How can a binder grip a largely helical surface where leucines and cysteines lie beside charged glutamates and arginines? It has to cover the nonpolar patches without stranding charges away from water. The surface here belongs to an HTH luxR-type domain-containing protein from Sphingomonas, and the binder is a nanobody.

Target sequence: MLNATERVIAGRRATPTVHTPAPTSELLSLREREIAQLVTCGLSNKEIAQTLRISHWTVSTHLRRVFAKLDINRRVELCRLVTNENAPRLPG

Starting nanobody: QVQLQESGGGLVQTGGSLRLSCKASGRTFSDLPMAWSRQAPGKQREFVASIRPNGDITYYSGSVKGRFTVSRDNAKETVYLQMNDLKPEDSAVYYCAALEYGSSGGVLTLTVYWGRGTQVTVSS

Structure prediction before any mutation:
Amino acid sequence: MLNATERVIAGRRATPTVHTPAPTSELLSLREREIAQLVTCGLSNKEIAQTLRISHWTVSTHLRRVFAKLDINRRVELCRLVTNENAPRLPG
Amino acid sequence: QVQLQESGGGLVQTGGSLRLSCKASGRTFSDLPMAWSRQAPGKQREFVASIRPNGDITYYSGSVKGRFTVSRDNAKETVYLQMNDLKPEDSAVYYCAALEYGSSGGVLTLTVYWGRGTQVTVSS
Repeated sequence: MLNATERVIAGRRATPTVHTPAPTSELLSLREREIAQLVTCGLSNKEIAQTLRISHWTVSTHLRRVFAKLDINRRVELCRLVTNENAPRLPG
Repeated sequence: QVQLQESGGGLVQTGGSLRLSCKASGRTFSDLPMAWSRQAPGKQREFVASIRPNGDITYYSGSVKGRFTVSRDNAKETVYLQMNDLKPEDSAVYYCAALEYGSSGGVLTLTVYWGRGTQVTVSS
């Protein structure tokens, strides 16, 4: 279950991302966030390019910038960050 | 929507093996990437493994790579996590997830369907 901040990253509404940790939304562009989410889904760069209708070169360029902005160097680290942002709170 | 039910958790000794299952119901399972995550008390939930819809490519966190294997049987609408050479640090609640993405107004929207979790406890 996504938190309310994650559910409103569609481009039609302003998202009131306040003081909670949503760190990728502050550091990543919309396109970079989309790519990070697809990486977390296990898609290859080629599959991401097909899904977003852009070149795989463009995907690679965006991923390099994502890694730099988040100070990470492996896809699995990106999966970890996105998963943490999308995890529901545990009850109690 | 997709409903997920994990099973197969339990108590196991260090060095042992355990196989988790996650049964999906509702919408089409074979179109969705699936993932496993885990959460130990007092820690953030962490990614463990993921698998593409057709099962051809898998990804693993570094802490489990070489010891855990994710697989899926689309005919049974089930994803599995085979956990070998278990260590006490593998103790956690393991959550299955299905990932669905689509485009709304030209923007990718990610919906994550989480299971309830199954406890794995690895004793010394």

The structures and outcomes that follow are all computed, not measured. Each variant is made from, and compared with, the incumbent, the best design so far. Numbering is sequential along each chain, and residues are the nanobody's unless assigned to the target.

## Variant 1: R52K and V112I

What do R52K in CDR2 and V112I in CDR3 do together? They are predicted to be harmless but bring no gain, so the incumbent stays. Originally, R52 touches target G42 and forms a salt bridge with target E47, while V112 meets target N86. The variant docks differently, pairing K52 with target D71 and I112 with target P23 and L27. Similar ranks can conceal different interfaces.

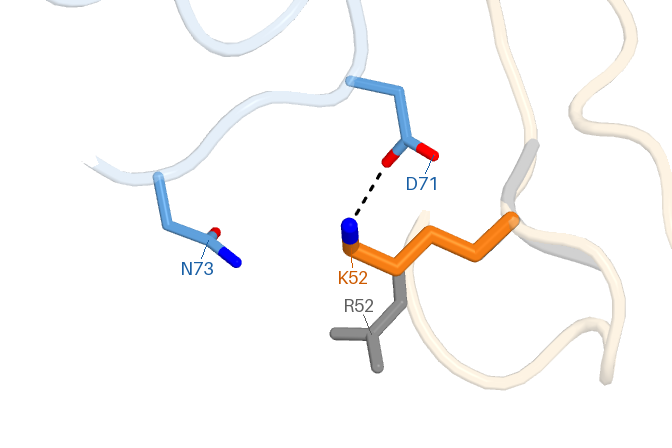
R52K near target D71 and N73, with the old binder laid onto the new pose; close-ups show old side chains gray, new ones orange and target residues blue. Throughout, dashed lines are the polar contacts of just the one model drawn; the discussion ignores those that don't recur across predictions.

## Variant 2: Y101R and G105P

How does CDR3 take Y101R with G105P? The pair ranks lower. Y101 lies against target L38, C41, L43 and T51, whereas G105 has no lasting contact. The variant cannot be placed reliably, and either the charge or the stiffer loop could be responsible.

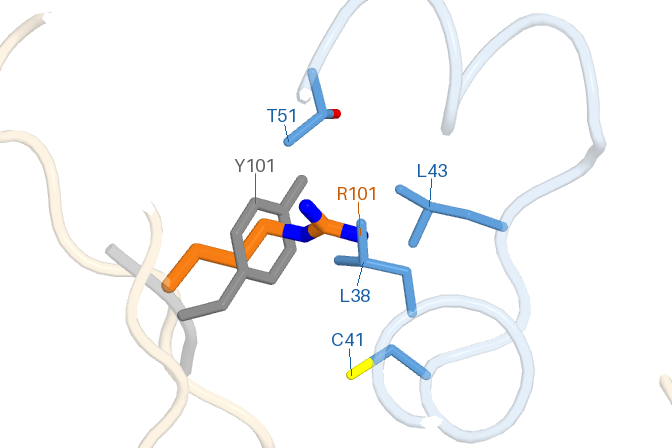
Y101R overlaid on the earlier pose, with target L38, C41, L43 and T51.

## Variant 3: L99V

What follows from shortening a CDR3 side chain with L99V? The result is a poorer predicted binder. L99 rests on target T40 and C41. Valine may not reach them, though its placement is uncertain.

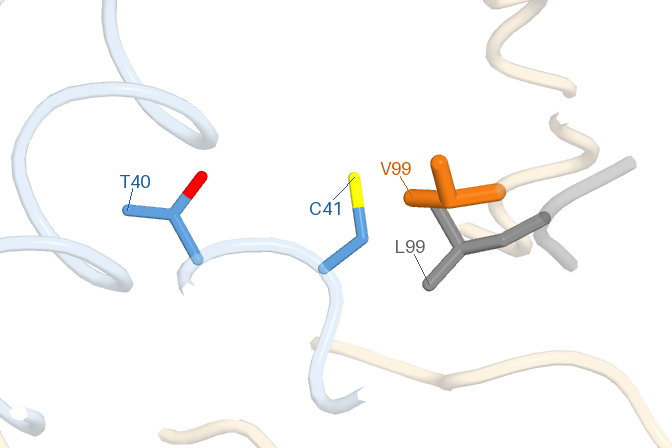
L99V beside target T40 and C41.

## Variant 4: Y101R

How does Y101R fare alone? It is computed to be unfavorable, even without G105P. No dependable pose emerges, but the mostly nonpolar patch around target L38, C41 and L43 probably suits an aromatic ring better than a charge.

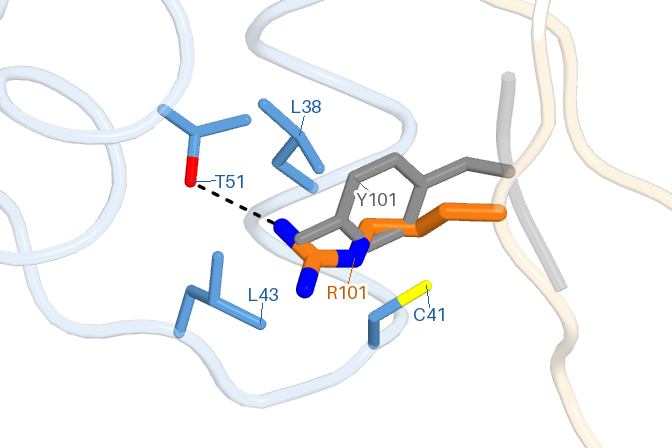
Y101R beside target L38, C41, L43 and T51.

## Variant 5: T109D

Does T109D in CDR3 make a difference? It is predicted to be harmful. T109 has no consistent partner on the target and the variant's docking is unresolved, so contacts do not explain the loss.

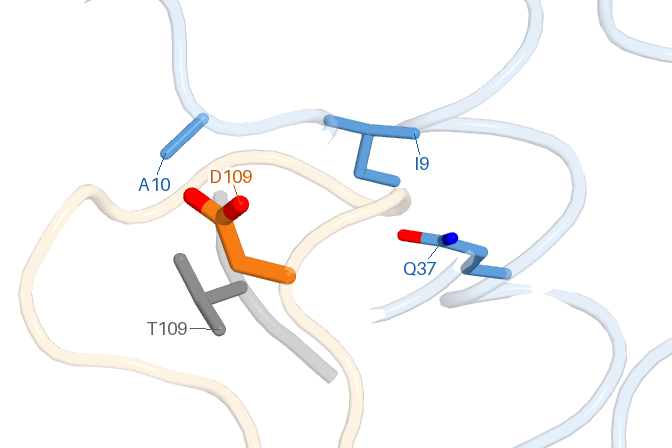
T109D overlaid on the earlier pose, with target I9, A10 and Q37.

## Variant 6: L108D

What about aspartate next door, with L108D? A weaker binder is expected. L108 lies against target E34 and L38, and its backbone hydrogen-bonds to that glutamate. The new pose is uncertain, but aspartate would plausibly sacrifice nonpolar contact and repel target E34.

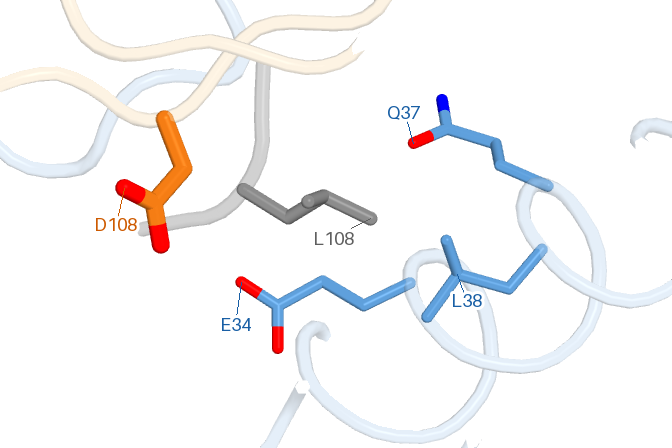
L108D overlaid on the earlier pose, with target E34, Q37 and L38.

## Variant 7: L108I

How does leucine's isomer compare, in L108I? It ranks higher and becomes the incumbent. I108 keeps the backbone hydrogen bond and both packing partners, and also reaches target L52. The pose shifts, bringing V107 against target E34. Isoleucine's branching seems to fit this patch better while keeping it nonpolar.

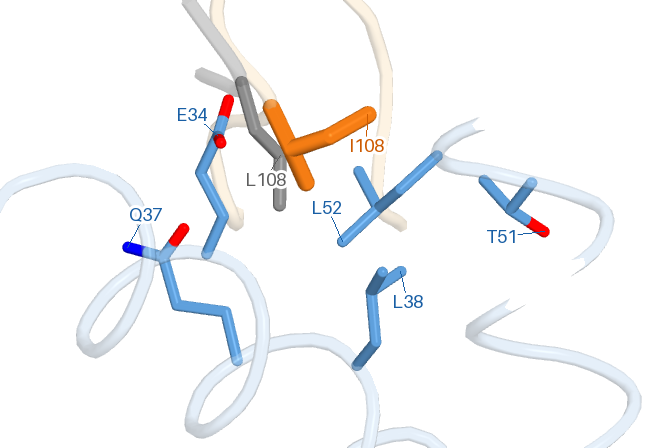
L108I beside target E34, Q37, L38, T51 and L52.

## Variant 8: P33I and L110I

With I108 in place, what do P33I in CDR1 and L110I in CDR3 bring? They make a far poorer predicted binder. In the incumbent, P33 touches target C41 and L110 touches target Q37. The variant has no trustworthy pose, and the two effects cannot be separated.

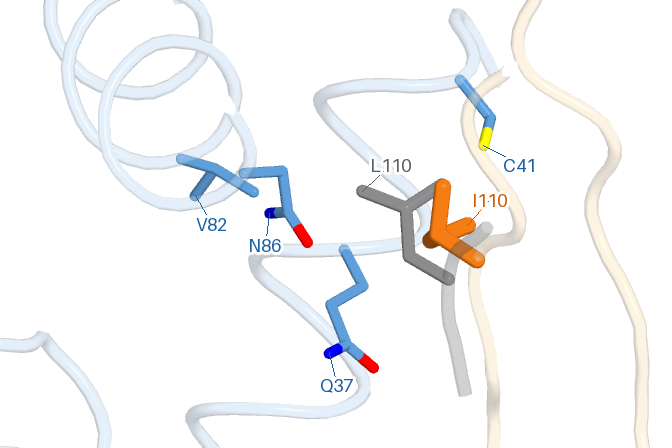
L110I overlaid on the earlier pose, with target Q37, C41, V82 and N86.

## Variant 9: N54D

What happens when N54D turns a CDR2 amide into an acid? The variant ranks lower. The pose shifts, but neither residue holds a steady contact with the target, leaving the cause unclear.

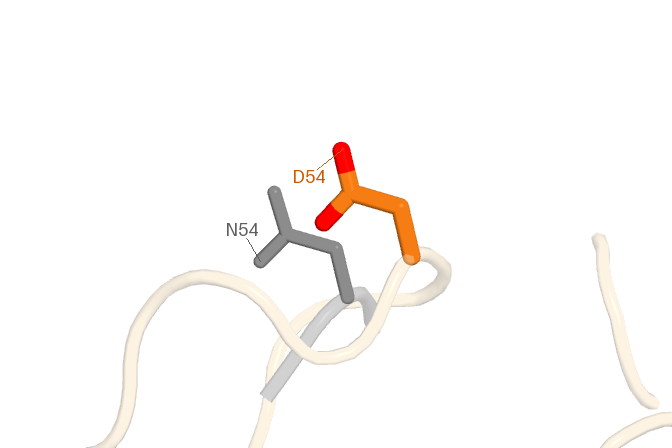
N54D, with no target residue close enough to draw.

## Variant 10: R52H and L99T

How do R52H and L99T fare together? They are computed to be highly unfavorable. The incumbent's R52 meets target G42 and E47, and its L99 meets target T40. Both replacements shorten a contacting side chain, but with no reliable pose, neither can be singled out.

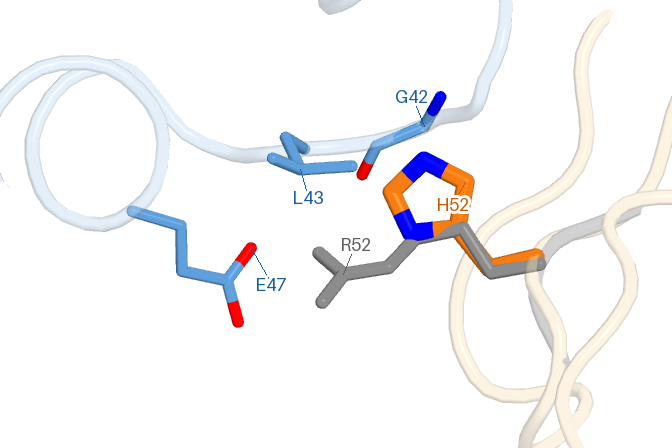
R52H overlaid on the earlier pose, with target G42, L43 and E47.

## Variant 11: R52H

And R52H by itself? It ranks far lower, so this replacement suffices for a large loss. Histidine is shorter than arginine and mostly neutral, and probably cannot maintain the salt bridge to target E47, although the docking is unresolved.

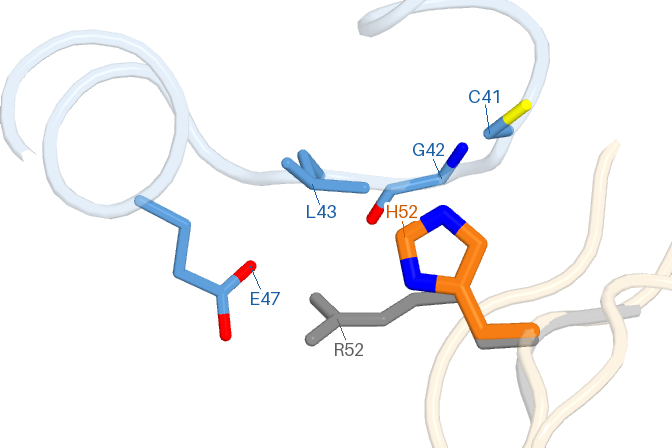
R52H overlaid on the earlier pose, with target C41, G42, L43 and E47.

## Variant 12: P33F and Y101L

What comes of adding an aromatic ring with P33F and removing one with Y101L? This is expected to be a weaker binder. P33 and Y101 share target C41, and Y101 also covers target L38 and L43. Phenylalanine might crowd the site or leucine might underfill it; the pose is too uncertain to say.

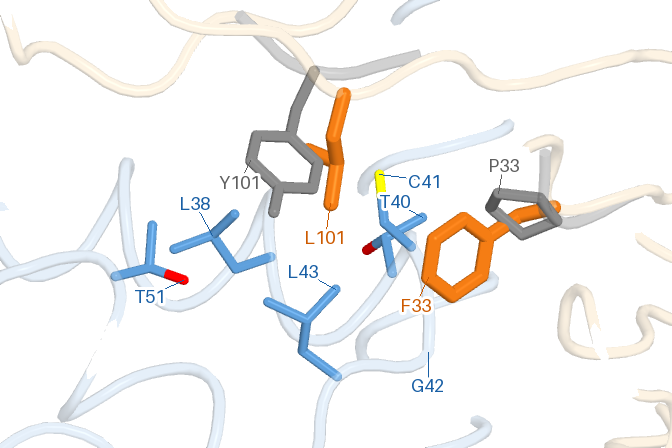
Y101L and P33F overlaid on the earlier pose, with target L38, T40, C41, G42, L43 and T51.

## Variant 13: Y101L and L110S

What if Y101L comes with L110S? The pair is predicted to be very harmful. It removes the ring over target L38, C41 and L43 and the leucine against target Q37, and no clear pose remains. Lost nonpolar surface at either position could account for this.

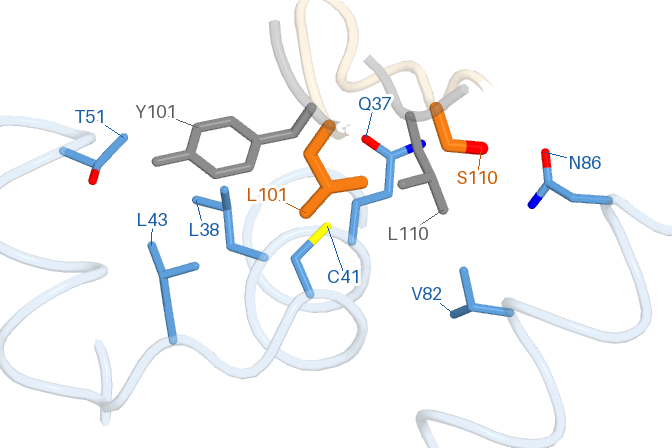
Y101L and L110S overlaid on the earlier pose, with target Q37, L38, C41, L43, T51, V82 and N86.

## Variant 14: L99Y and I108P

How does CDR3 respond to L99Y with I108P? The variant ranks far lower, and its placement is doubtful. Tyrosine may be too bulky where L99 meets target T40. Proline lacks a backbone NH and could disrupt I108's hydrogen bond to target E34, along with its packing.

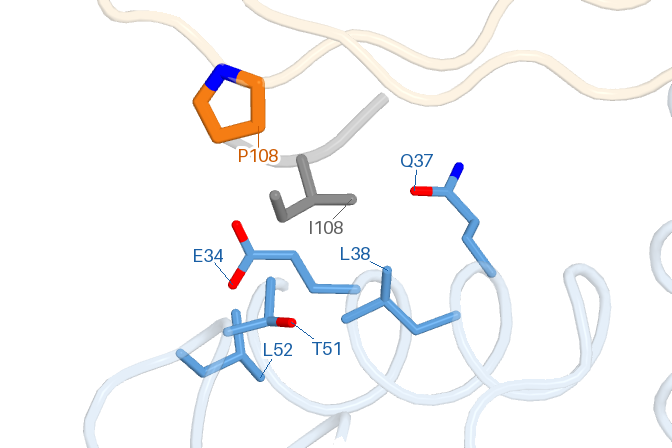
I108P overlaid on the earlier pose, with target E34, Q37, L38, T51 and L52.

## Variant 15: I108R

What does a positive charge do, in I108R? A much weaker binder is expected. Arginine could in principle pair with target E34, but no credible pose supports that. As with aspartate, a charge seems a poor substitute for nonpolar contact, here with target L38 and L52.

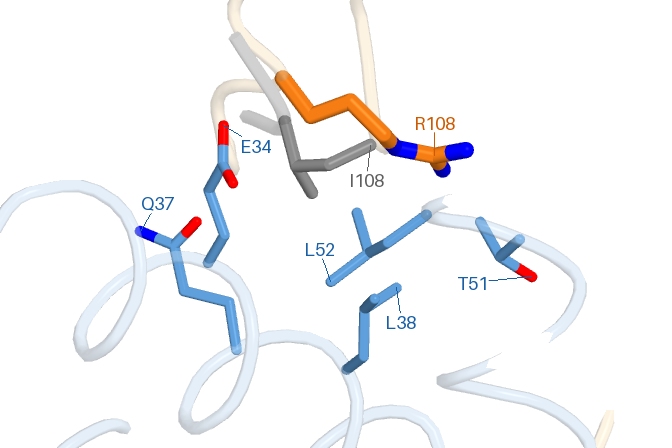
I108R beside target E34, Q37, L38, T51 and L52.

## Variant 16: R52S and L110I

Where do R52S and L110I leave the design? It ranks far lower. Serine is too short to reproduce R52's reach to target E47 and has no charge, while isoleucine may sit differently against target Q37. The variant's contacts are unresolved, and L110I is never tested alone.

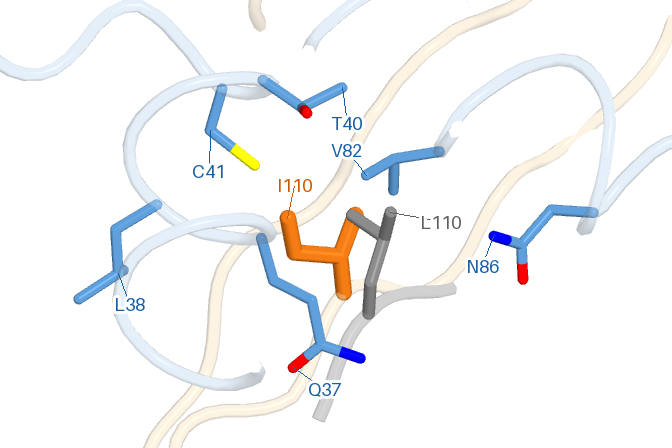
L110I overlaid on the earlier pose, with target Q37, L38, T40, C41, V82 and N86.

## Variant 17: P33A and N54D

What happens when P33A accompanies N54D? This is a far better predicted binder, and both replacements join I108 in the new incumbent. A33 touches target C41 as proline does, and D54 still has no steady partner. The pose shifts: Y59 gains target R75 and C79, while Q39, F47 and L99 lose target L90, V76 and T40, respectively.

Since N54D alone ranks lower, the gain points to P33A, either by itself or in concert with D54. The smaller, less constrained alanine may let the nanobody settle differently.

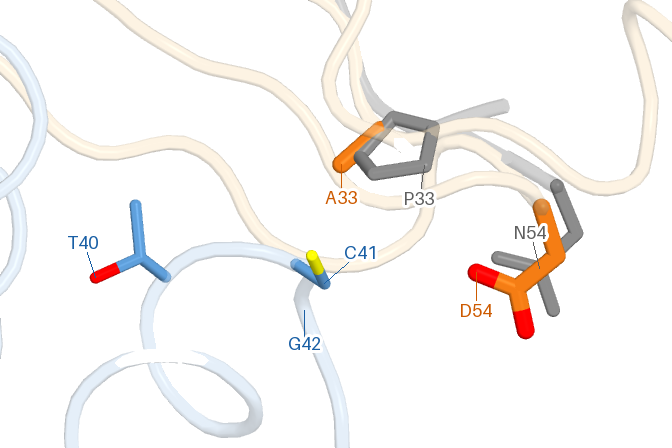
P33A and N54D, with target T40, C41 and G42.

## Variant 18: I57T

How does this incumbent take I57T in CDR2? The replacement is computed to be unfavorable and is dropped. Neither side chain consistently touches the target, so the contacts offer no explanation.

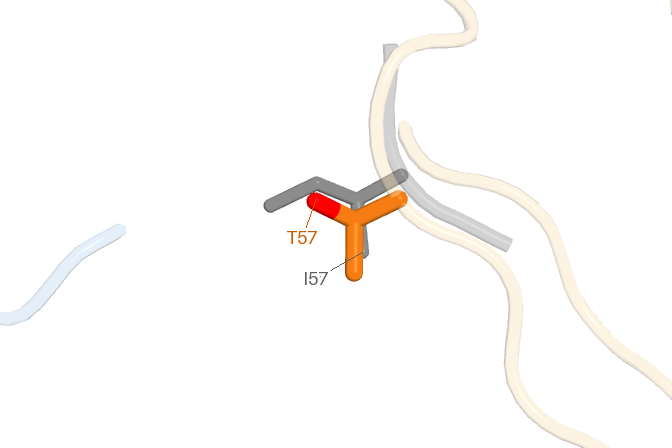
I57T, with no target residue close enough to draw.

## What the predictions favor

The best design is variant 17, carrying P33A, N54D and L108I. It ranks far higher than the start, and its interface is predicted with moderate confidence.

Final nanobody: QVQLQESGGGLVQTGGSLRLSCKASGRTFSDLAMAWSRQAPGKQREFVASIRPDGDITYYSGSVKGRFTVSRDNAKETVYLQMNDLKPEDSAVYYCAALEYGSSGGVITLTVYWGRGTQVTVSS

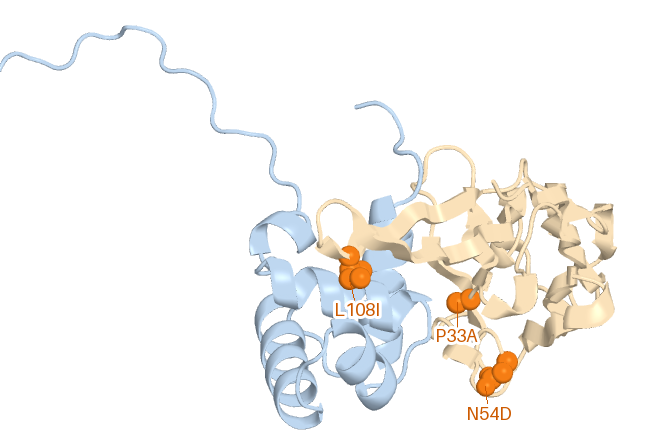
The final complex, with the target pale blue, the binder pale orange and the P33A, N54D and L108I side chains as orange spheres.

The predictions favor a largely nonpolar CDR3 face: isoleucine at 108 against target L38 and L52, with its backbone bonded to target E34, tyrosine at 101 over target L38, C41 and L43, and leucine at 99 beside target C41. Leucine at 110 meets target Q37, though it is only ever replaced in pairs. Around this face, they favor arginine at 52 to reach target E47 and a small alanine at 33, tested only alongside D54. Y59 and the framework residues Q44, R45, F47 and W114 extend the interface along the target from R75 to L90, but their preferences are untested.

The predictions disfavor a charge of either sign at 108, arginine at 101, valine at 99 and histidine at 52. They also argue for care at positions without steady contacts, since T109D and I57T are each predicted to be harmful.